The target is a peptidase C51 domain-containing protein from Actinomycetota, and the sequence used here may be just one domain of it.

Target sequence: MLAILLSGPYAQPAHADAAPAPAPALRTAAFDASGYPWPAQDGWALDGHGYWEGECTSFVAWALRHDGRPRSKWPDFLGNAWHWTGSALVTMPQPGDVAQWDAGYDGADSLGHVAYVVGANAGGTYIVDEYNWYTFHRFDTRVIAPNEPSRYLRF

Its binding site is made almost entirely of loops, with a small helical stretch, and mixes aromatic, polar and acidic side chains. The binder is a helical miniprotein of 88 residues.

Starting binder: QEFTPEEREVQGEEFVEDEIPDMREALEEMRAEGDPIAEALERFLELFDQSMEAAFNDPEVREHGPEIMERVWEYRYRQRRRRLAAAQ

A model of the two together, with the target as the first chain:
């Protein structure tokens, strides 16, 4: 079979235009994080979706499968966190968007990092649910500044 | 548990690009500290150079896999701390 495409399937998605935000409100995620199947995974196990159980990628991909979006939007097999691309980049994330850090950016390690946006505060910060940031393969929730990640992805 | 064909393709590329360099650096630090898990990580790296499937499925590697992953994570965490300190 001949190689037909000279560029990979990961052309940068078009930026979503920022809509005027309604008055800021804290919104909760559509999923319950306690439903993640591997909350204390000690390592060396694959989640069946292209990620290691307990890694930030496994958790965020799980969250995206469980927040009510159609199956066509589920991000299996995207690689390490800094490799992820979504359908669009957004400047004003909403619950369901993904905060992404490039490798080594603002505290992320050599694999990058992803976190699931669960809400926004009136002061302009965001709330994320994540794994593997503070403690090996463990859950946490953080408040982040808008520019703390490298970008925000929409799936 | 073994990789699916799709997982093997993705994991192979990522391990060469993202994981193996960190594992080699972590191994050097582990050896210097006398960490007994260093032997299992060294075995993984030697096998990976020959066969990714053999490396991931080796019984000694699998027995110590969790400790290998945690050690590499700890190495990355220390590197993050060093980068932050150097930027100040």
């Amino acid at each position: 079979m001949l190689a037909i495409l000279l560029s990979g399937p990961y052309a940068q998605p078009a930026h979503a235009d920022a809509a005027p935000a309604p008055a800021p409100a804290l919104r909760t995620a559509a999923f319950d994080a306690s439903g993640y199947p591997w909350p204390a995974q000690d390592g060396w196990a694959l989640d069946g979706h292209g990620y290691w159980e307990g890694e930030c990628t496994s958790f965020v991909a799980w969250a995206l499968r469980h927040d009510g979006r159609p199956r066509s939007k589920w991000p299996d097999f995207l690689g390490n966190a800094w490799h992820w691309t979504g359908s669009a980049l957004v400047t004003m994330p909403q619950p369901g968007d993904v905060a992404q850090w490039d490798a080594g950016y603002d505290g992320a390690d050599s694999l990058g990092h992803v976190a699931y946006v669960v809400g926004a505060n009136a002061g302009g910060t965001y709330i994320v649910d994540e794994y593997n940031w503070y403690t090996f393969h463990r859950f946490d929730t953080r408040v982040i500044a808008p520019n703390e990640p490298s970008r925000y992805l929409r799936f | 548990q073994e990789f699916t064909p799709e997982e093997r393709e993705v994991q192979g590329e990522e391990f060469v690009e993202d994981e193996i360099p960190d594992m080699r650096e972590a191994l050097e630090e582990m050896r210097a500290e006398g960490d007994p898990i260093a032997e299992a990580l060294e075995r993984f790296l030697e096998l990976f150079d020959q066969s990714m499937e053999a490396a991931f499925n080796d019984p000694e590697v699998r027995e110590h896999g969790p400790e290998i992953m945690e050690r590499v994570w700890e190495y990355r965490y220390r590197q993050r701390r060093r980068r932050l300190a150097a930027a100040q």

Every structure here is a prediction, and every verdict on binding is computed from those structures rather than measured. Each step edits the binder and is compared with the working design, the best one up to that point.

## Step 1: Position 65

Q: What does G65L do in helix 5?

A: It is predicted to destabilize the complex. Glycine only grazes target W44, whereas leucine rests against it. Binder F15 also reaches that tryptophan, but binder V61 loses it, and binder E70 leaves target F136. The added bulk may rearrange an already occupied patch more than it improves it. The edit is dropped.

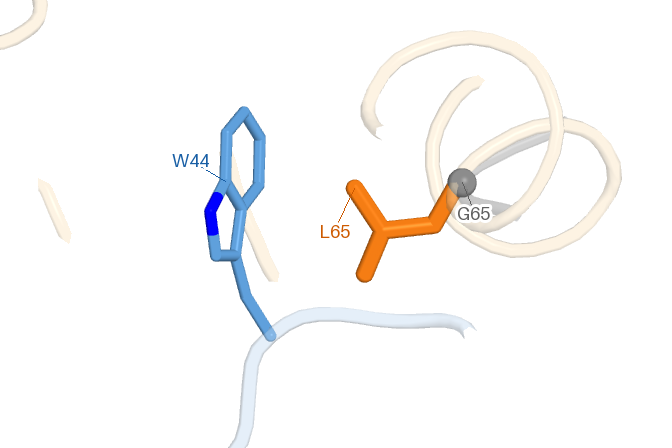
G65L beside target W44, with the old binder laid onto the new pose, the old side chain gray, the new one orange and target residues blue. These views use one predicted model apiece and draw its polar contacts as dashes; some don't hold up in repeat predictions, and the text doesn't count them.

## Step 2: Position 76

Q: How does R76H fare, further along helix 5?

A: Strong destabilization is predicted, so arginine stays. It lies against target D109 and L111 and hydrogen-bonds to target S110. With histidine, the binder cannot be placed reliably. A shorter, mostly neutral side chain probably lacks the reach and charge that suit this acidic loop.

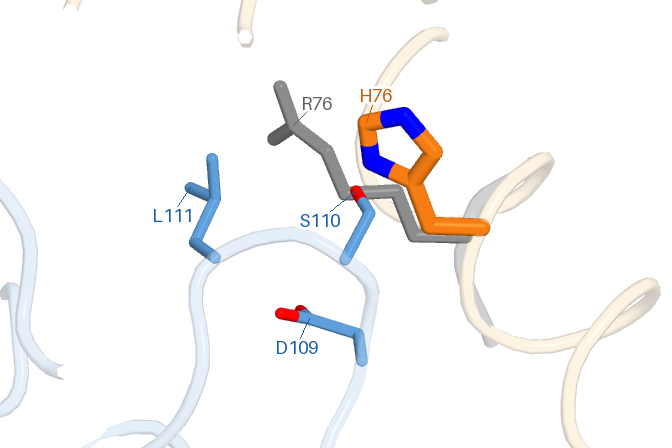
R76H laid onto the earlier pose, near target D109, S110 and L111.

## Step 3: Positions 10, 66 and 70

Q: What comes of V10I/P66S/E70R?

A: Together they are predicted to stabilize the complex. Isoleucine settles against target F77, which valine only brushed, and serine keeps proline's contact with target D42. Arginine retains glutamate's contact with target F136 and adds a salt bridge to D42. Elsewhere, binder R80 gains target W133, while binder R76 loses its hydrogen bond to target S110. Fuller packing and charge pairing are both plausible causes, though neither is isolated. All three edits enter the working design.

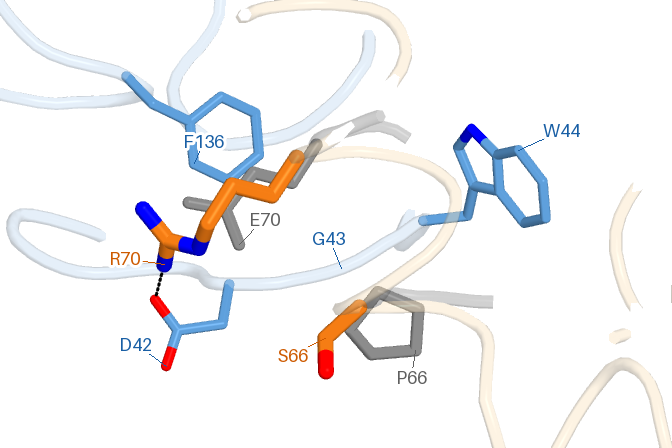
P66S/E70R with target D42, G43, W44 and F136.

## Step 4: Position 73

Q: What is the effect of W73Q in helix 5?

A: The complex is predicted to be far less stable. Binder W73 hydrogen-bonds to target N132 and lies against target Y134, T135 and F136. Glutamine can donate a hydrogen bond too, but has no broad ring to cover this surface, which may be why no convincing arrangement emerges. Tryptophan stays.

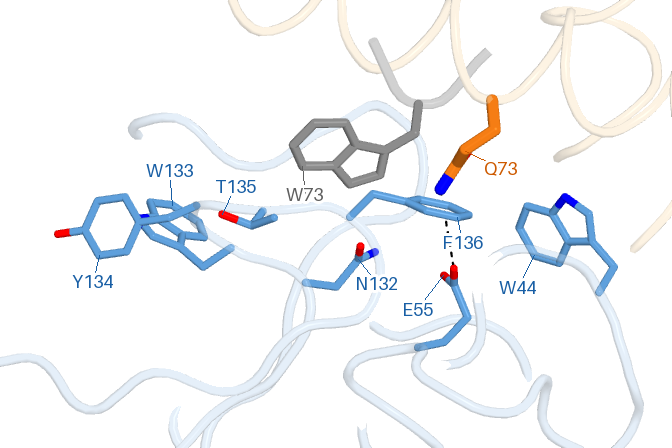
W73Q with target N132, W133, Y134, T135 and F136.

## Step 5: Position 73 again

Q: And what about W73Y?

A: This is also predicted to destabilize the complex greatly, and is discarded. The binder's placement becomes uncertain even though tyrosine offers both a ring and a hydrogen-bond donor. Aromatic character alone seems insufficient: tryptophan's larger indole may be needed to cover target Y134 to F136 while presenting its NH to target N132.

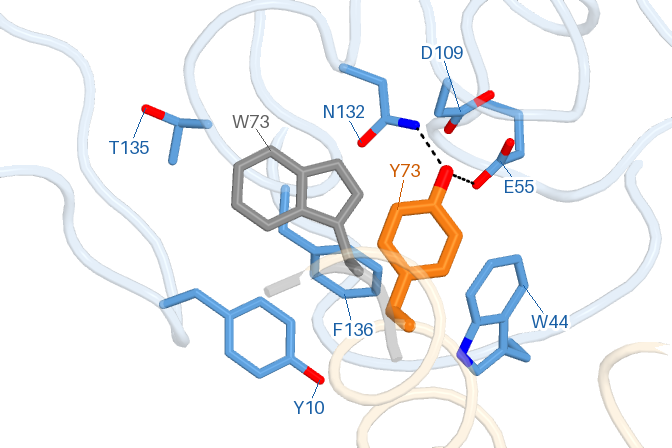
W73Y with target W44, N132, T135 and F136.

## Step 6: Positions 73 and 80

Q: Where does W73S/R80F lead?

A: It leads to a large predicted loss of stability and is rejected. Serine removes the indole, and phenylalanine replaces an arginine that touches target G107 and W133 and hydrogen-bonds to the W133 backbone. No dependable model of the complex results. Given steps 4 and 5, losing binder W73 could be enough, so R80F cannot be judged separately.

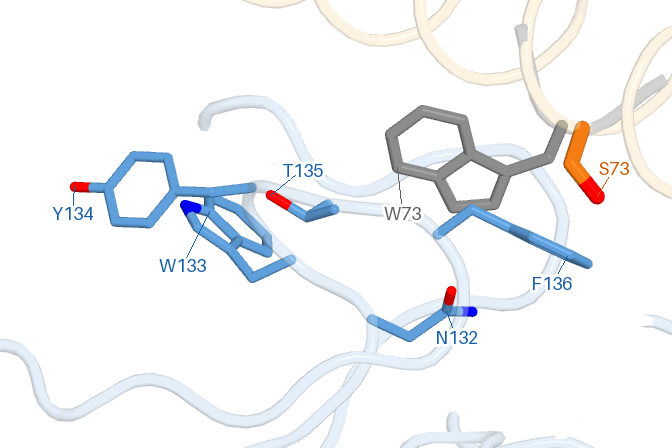
W73S laid onto the earlier pose, beside target residues N132 to F136.

## Step 7: Positions 19 and 44

Q: How does the binder respond to E19K/F44H?

A: The pair is predicted to destabilize the complex. Lysine, in helix 2, keeps glutamate's contact with target L111 and forms a salt bridge to target D109. In helix 3, however, histidine fails to hold phenylalanine's contact with target W44. The binder shifts, and its E6 and I10 leave target F77. A new salt bridge evidently does not guarantee a better interface. Neither edit is kept.

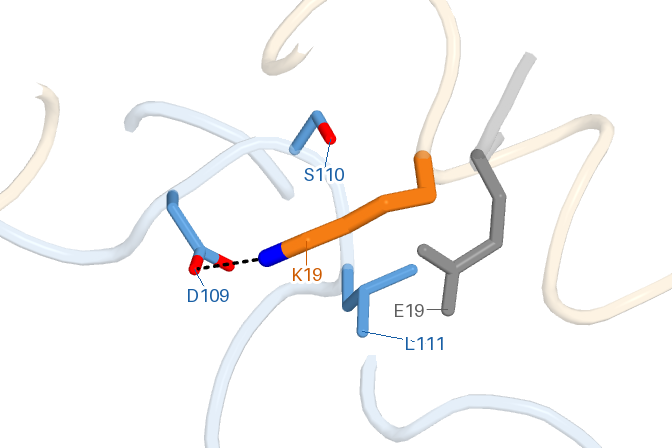
E19K with target D109, S110 and L111.

## Step 8: Position 11

Q: What happens with Q11F in helix 1?

A: Phenylalanine is predicted to stabilize the complex and joins the working design. Glutamine touches target L46 and W52 and hydrogen-bonds to W52 and the target's G50 backbone. The ring gives up those bonds and nestles against target L46, G50, Y51 and W52. This largely hydrophobic patch appears to reward nonpolar coverage more than hydrogen bonding.

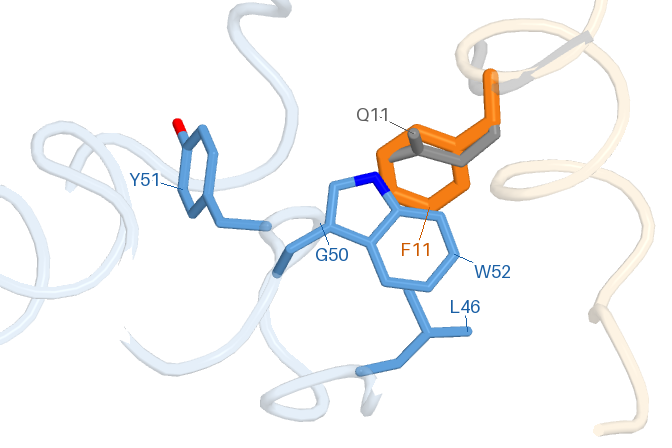
Q11F among target L46, G50, Y51 and W52.

## Step 9: Position 44

Q: What does F44Y do in helix 3?

A: A sharp drop in stability is predicted, so phenylalanine remains. Binder F44 leans on target W44, and the tyrosine variant has no trustworthy placement. The only addition is a hydroxyl, which might crowd the interface or disturb the binder's own packing. Without a reliable structure, the cause stays open.

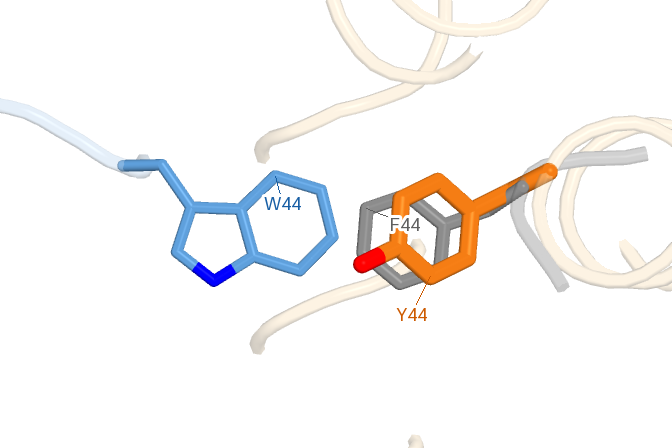
F44Y laid onto the earlier pose, next to target W44.

## Step 10: Positions 3, 6 and 7

Q: How does F3Y/E6Q/E7I turn out, near the binder's N-terminus?

A: The set is predicted to destabilize the complex and is left behind. Tyrosine keeps phenylalanine's contact with target L46, but trades target W52 for a hydrogen bond to the target's W44 backbone. Glutamine still touches target F77, while isoleucine leaves F77 for L46. Binder F11 also loses target G50 and Y51. The new contacts may not repay the old ones, though no single edit can be blamed.

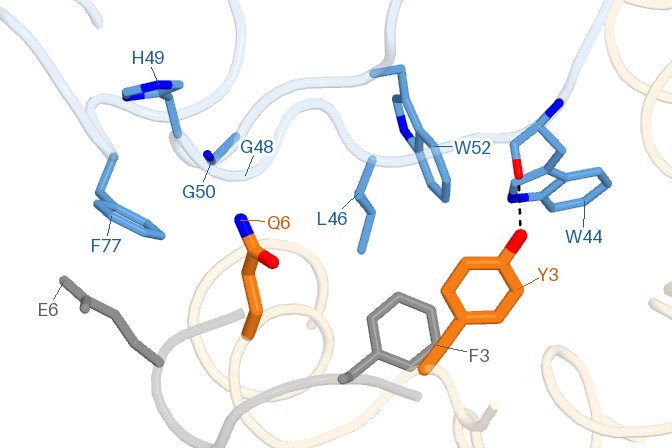
F3Y/E6Q with target W44, L46, W52 and F77.

## Step 11: Positions 7 and 22

Q: What follows from E7Y/D22Y?

A: The prediction is a less stable complex, and the working design stands. Like isoleucine before it, binder Y7 touches target L46 instead of F77. In helix 2, binder Y22 meets target D109 but gives up aspartate's hydrogen bond to target S110. Polar contacts appear elsewhere, including a salt bridge from binder R76 to D109, so the contacts do not fully explain the decline.

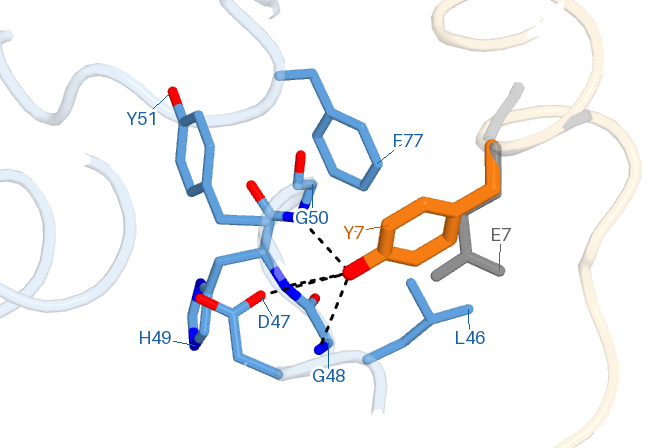
E7Y with target L46, G50, Y51 and F77.

## Step 12: Positions 11, 18 and 84

Q: What is the result of F11W/D18E/L84Y?

A: Predicted stability is essentially unchanged, and the set is not adopted. Tryptophan keeps target W52, hydrogen-bonds to the target's G50 backbone and exchanges target L46 and Y51 for G79 and N80. Glutamate preserves aspartate's hydrogen bonds to target N80 and W82 and adds one to target H83. Tyrosine loses leucine's contact with target G107. Gains and losses may cancel.

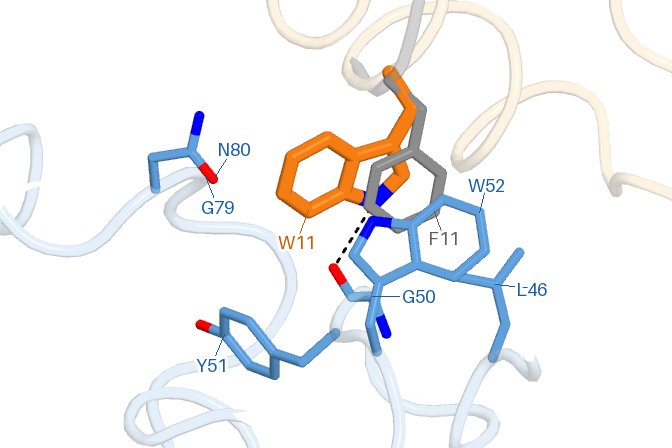
F11W with target L46, G50, Y51, W52, G79 and N80.

## Step 13: Positions 10, 15 and 19

Q: What does I10T/F15N/E19L bring?

A: It is predicted to destabilize the complex severely and is discarded. The original side chains touch target F77, W52 and L111, respectively, and the variant cannot be positioned with confidence. Threonine and asparagine put smaller, polar groups where hydrophobic ones met aromatic rings. That is a plausible cost, although leucine's share is unknown.

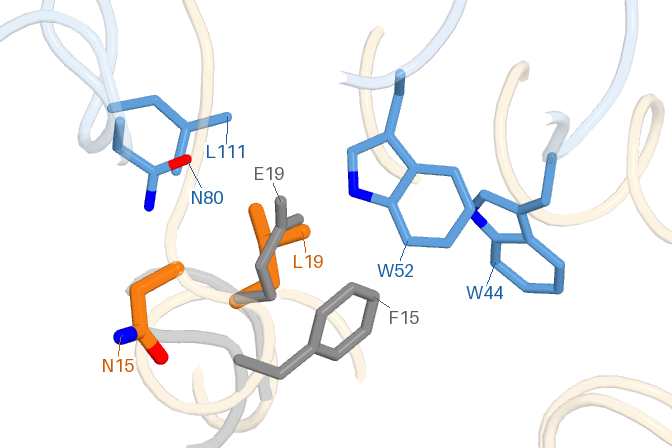
F15N/E19L laid onto the earlier pose, with target W44, W52, N80 and L111.

## Step 14: Positions 18 and 83

Q: How does D18W/R83K compare with the working design?

A: It is predicted to form a much less stable complex, so both edits are dropped. Binder D18 hydrogen-bonds to target N80 and W82, whereas binder R83 only skims target G104, A108 and D109. The variant yields no reliable arrangement. Replacing a small hydrogen-bond acceptor with a bulky ring is the likelier cause, but the edits are not tested apart.

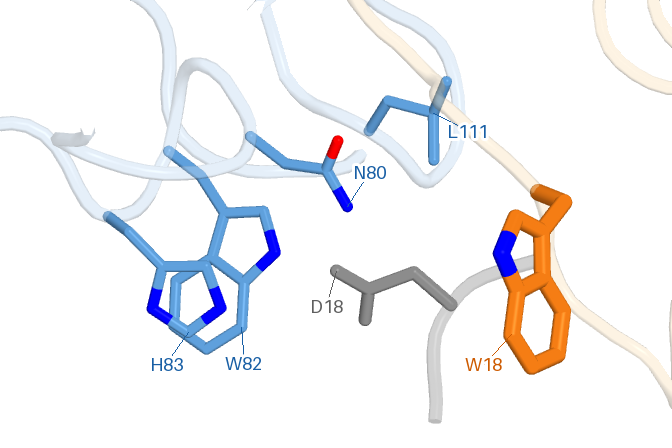
D18W laid onto the earlier pose, near target N80, W82, H83 and L111.

## Step 15: Positions 3, 18 and 77

Q: What happens with F3V/D18R/Y77R?

A: Heavy destabilization is predicted, and none is retained. Valine loses phenylalanine's contact with target W52 and hardly reaches target L46. Binder R18 touches target W82 and L111 but lacks aspartate's hydrogen bonds, consistent with a site that prefers an acceptor. Binder R77 hydrogen-bonds to the backbone of target W133, a residue tyrosine only grazed, yet this apparently cannot offset the losses.

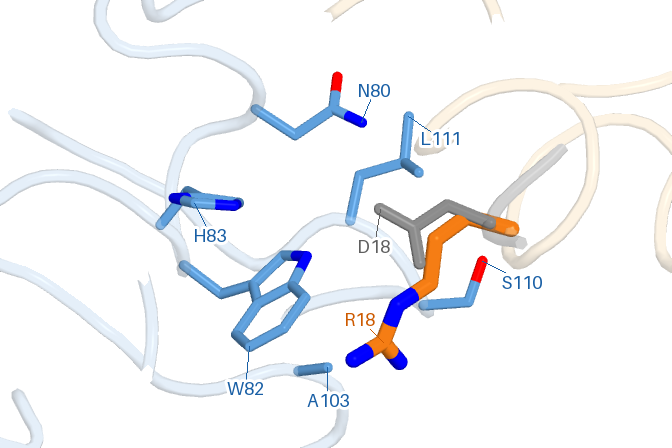
D18R with target N80, W82, H83 and L111.

## Step 16: Positions 18 and 75

Q: What comes of D18E/Y75W?

A: This pair is predicted to stabilize the complex and is carried into the working design. As in step 12, glutamate hydrogen-bonds to target N80, W82 and H83. It also lies against the W82 and H83 rings, giving up aspartate's contact with target L111. Neither tyrosine nor tryptophan at binder position 75 touches the target consistently. Glutamate's longer reach is an appealing explanation, but an indirect effect of Y75W cannot be excluded.

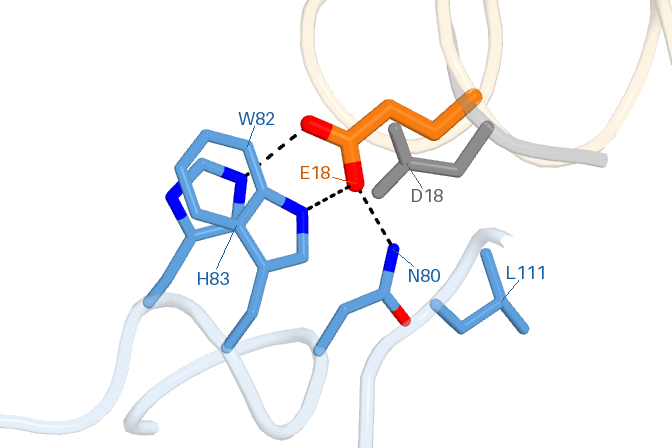
D18E with target N80, W82, H83 and L111.

## Step 17: Positions 69 and 73

Q: What is the effect of M69D/W73T in helix 5?

A: The complex is predicted to lose much of its stability, and both edits are rejected. Binder M69 spans target G43, W44, W52, E55, F136 and H137. Aspartate would bring a negative charge into this mostly aromatic pocket, near E55, while threonine removes the indole that meets target N132 to F136. Either could explain why the binder has no clear placement.

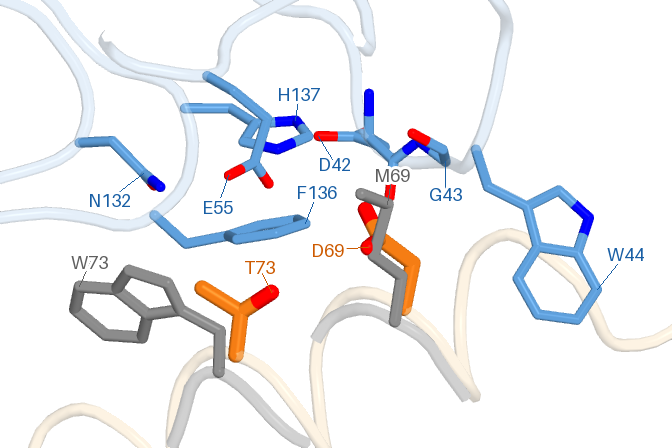
M69D/W73T laid onto the earlier pose, with target W44, E55, N132, F136 and H137.

## Step 18: Positions 14 and 44

Q: How does E14I/F44H fare?

A: These edits are predicted to destabilize the complex substantially and are not kept. Binder E14, in helix 2, touches target G79, N80 and H83, hydrogen-bonding to H83 and the N80 backbone. Isoleucine retains only a nonpolar contact with H83. Histidine does touch target W44 this time, though it is more polar than phenylalanine. The lost hydrogen bonds may matter, but F44H also appears in the setback of step 7, so responsibility is unresolved.

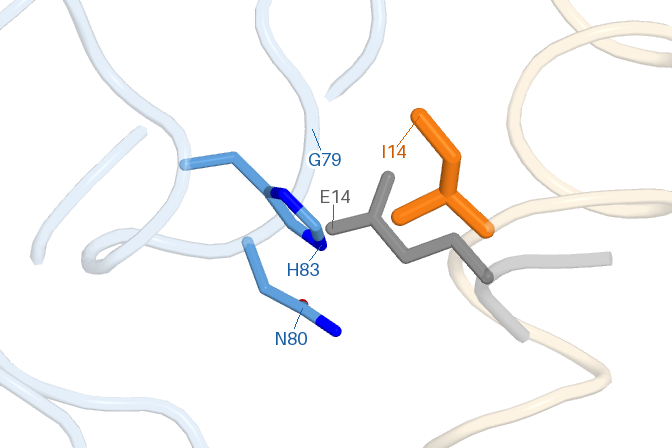
E14I with target G79, N80 and H83.

## What this target wants

The best design overall comes from step 16 and carries V10I/Q11F/D18E/P66S/E70R/Y75W. Its interface is modelled with confidence, and it is predicted to form a far more stable complex than the starting binder.

Final binder: QEFTPEEREIFGEEFVEEEIPDMREALEEMRAEGDPIAEALERFLELFDQSMEAAFNDPEVREHGSEIMRRVWEWRYRQRRRRLAAAQ

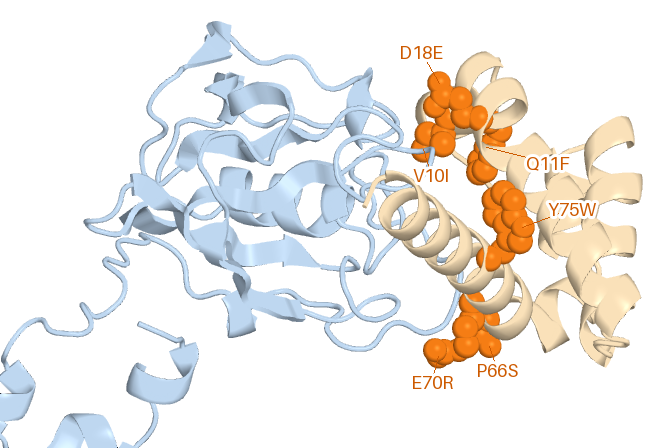
The whole final complex, with the target pale blue, the binder pale orange and side chains that differ from the start as orange spheres.

The predictions favor hydrophobic side chains against the target's aromatic loops. Single edits support binder W73 against target N132 to F136, binder F44 against target W44, and binder F11 against target L46 and W52. Binder I10 by target F77 and binder M69 in the neighboring aromatic pocket fit the same pattern, though they are changed only alongside other residues.

At the polar patches, the predictions favor glutamates at binder positions 14 and 18 to hydrogen-bond with target N80, W82 and H83, and arginine at binder position 70 to pair with target D42. That evidence also comes from combined edits. The case for binder R76, beside target D109 and L111, rests on a direct comparison with histidine.

The predictions discourage replacing binder W73, even with tyrosine, making binder position 44 more polar, putting leucine at binder position 65, or exchanging the acids at binder positions 14 and 18 for hydrophobic or positive groups. An added contact seems worthwhile only when the rest of the interface holds.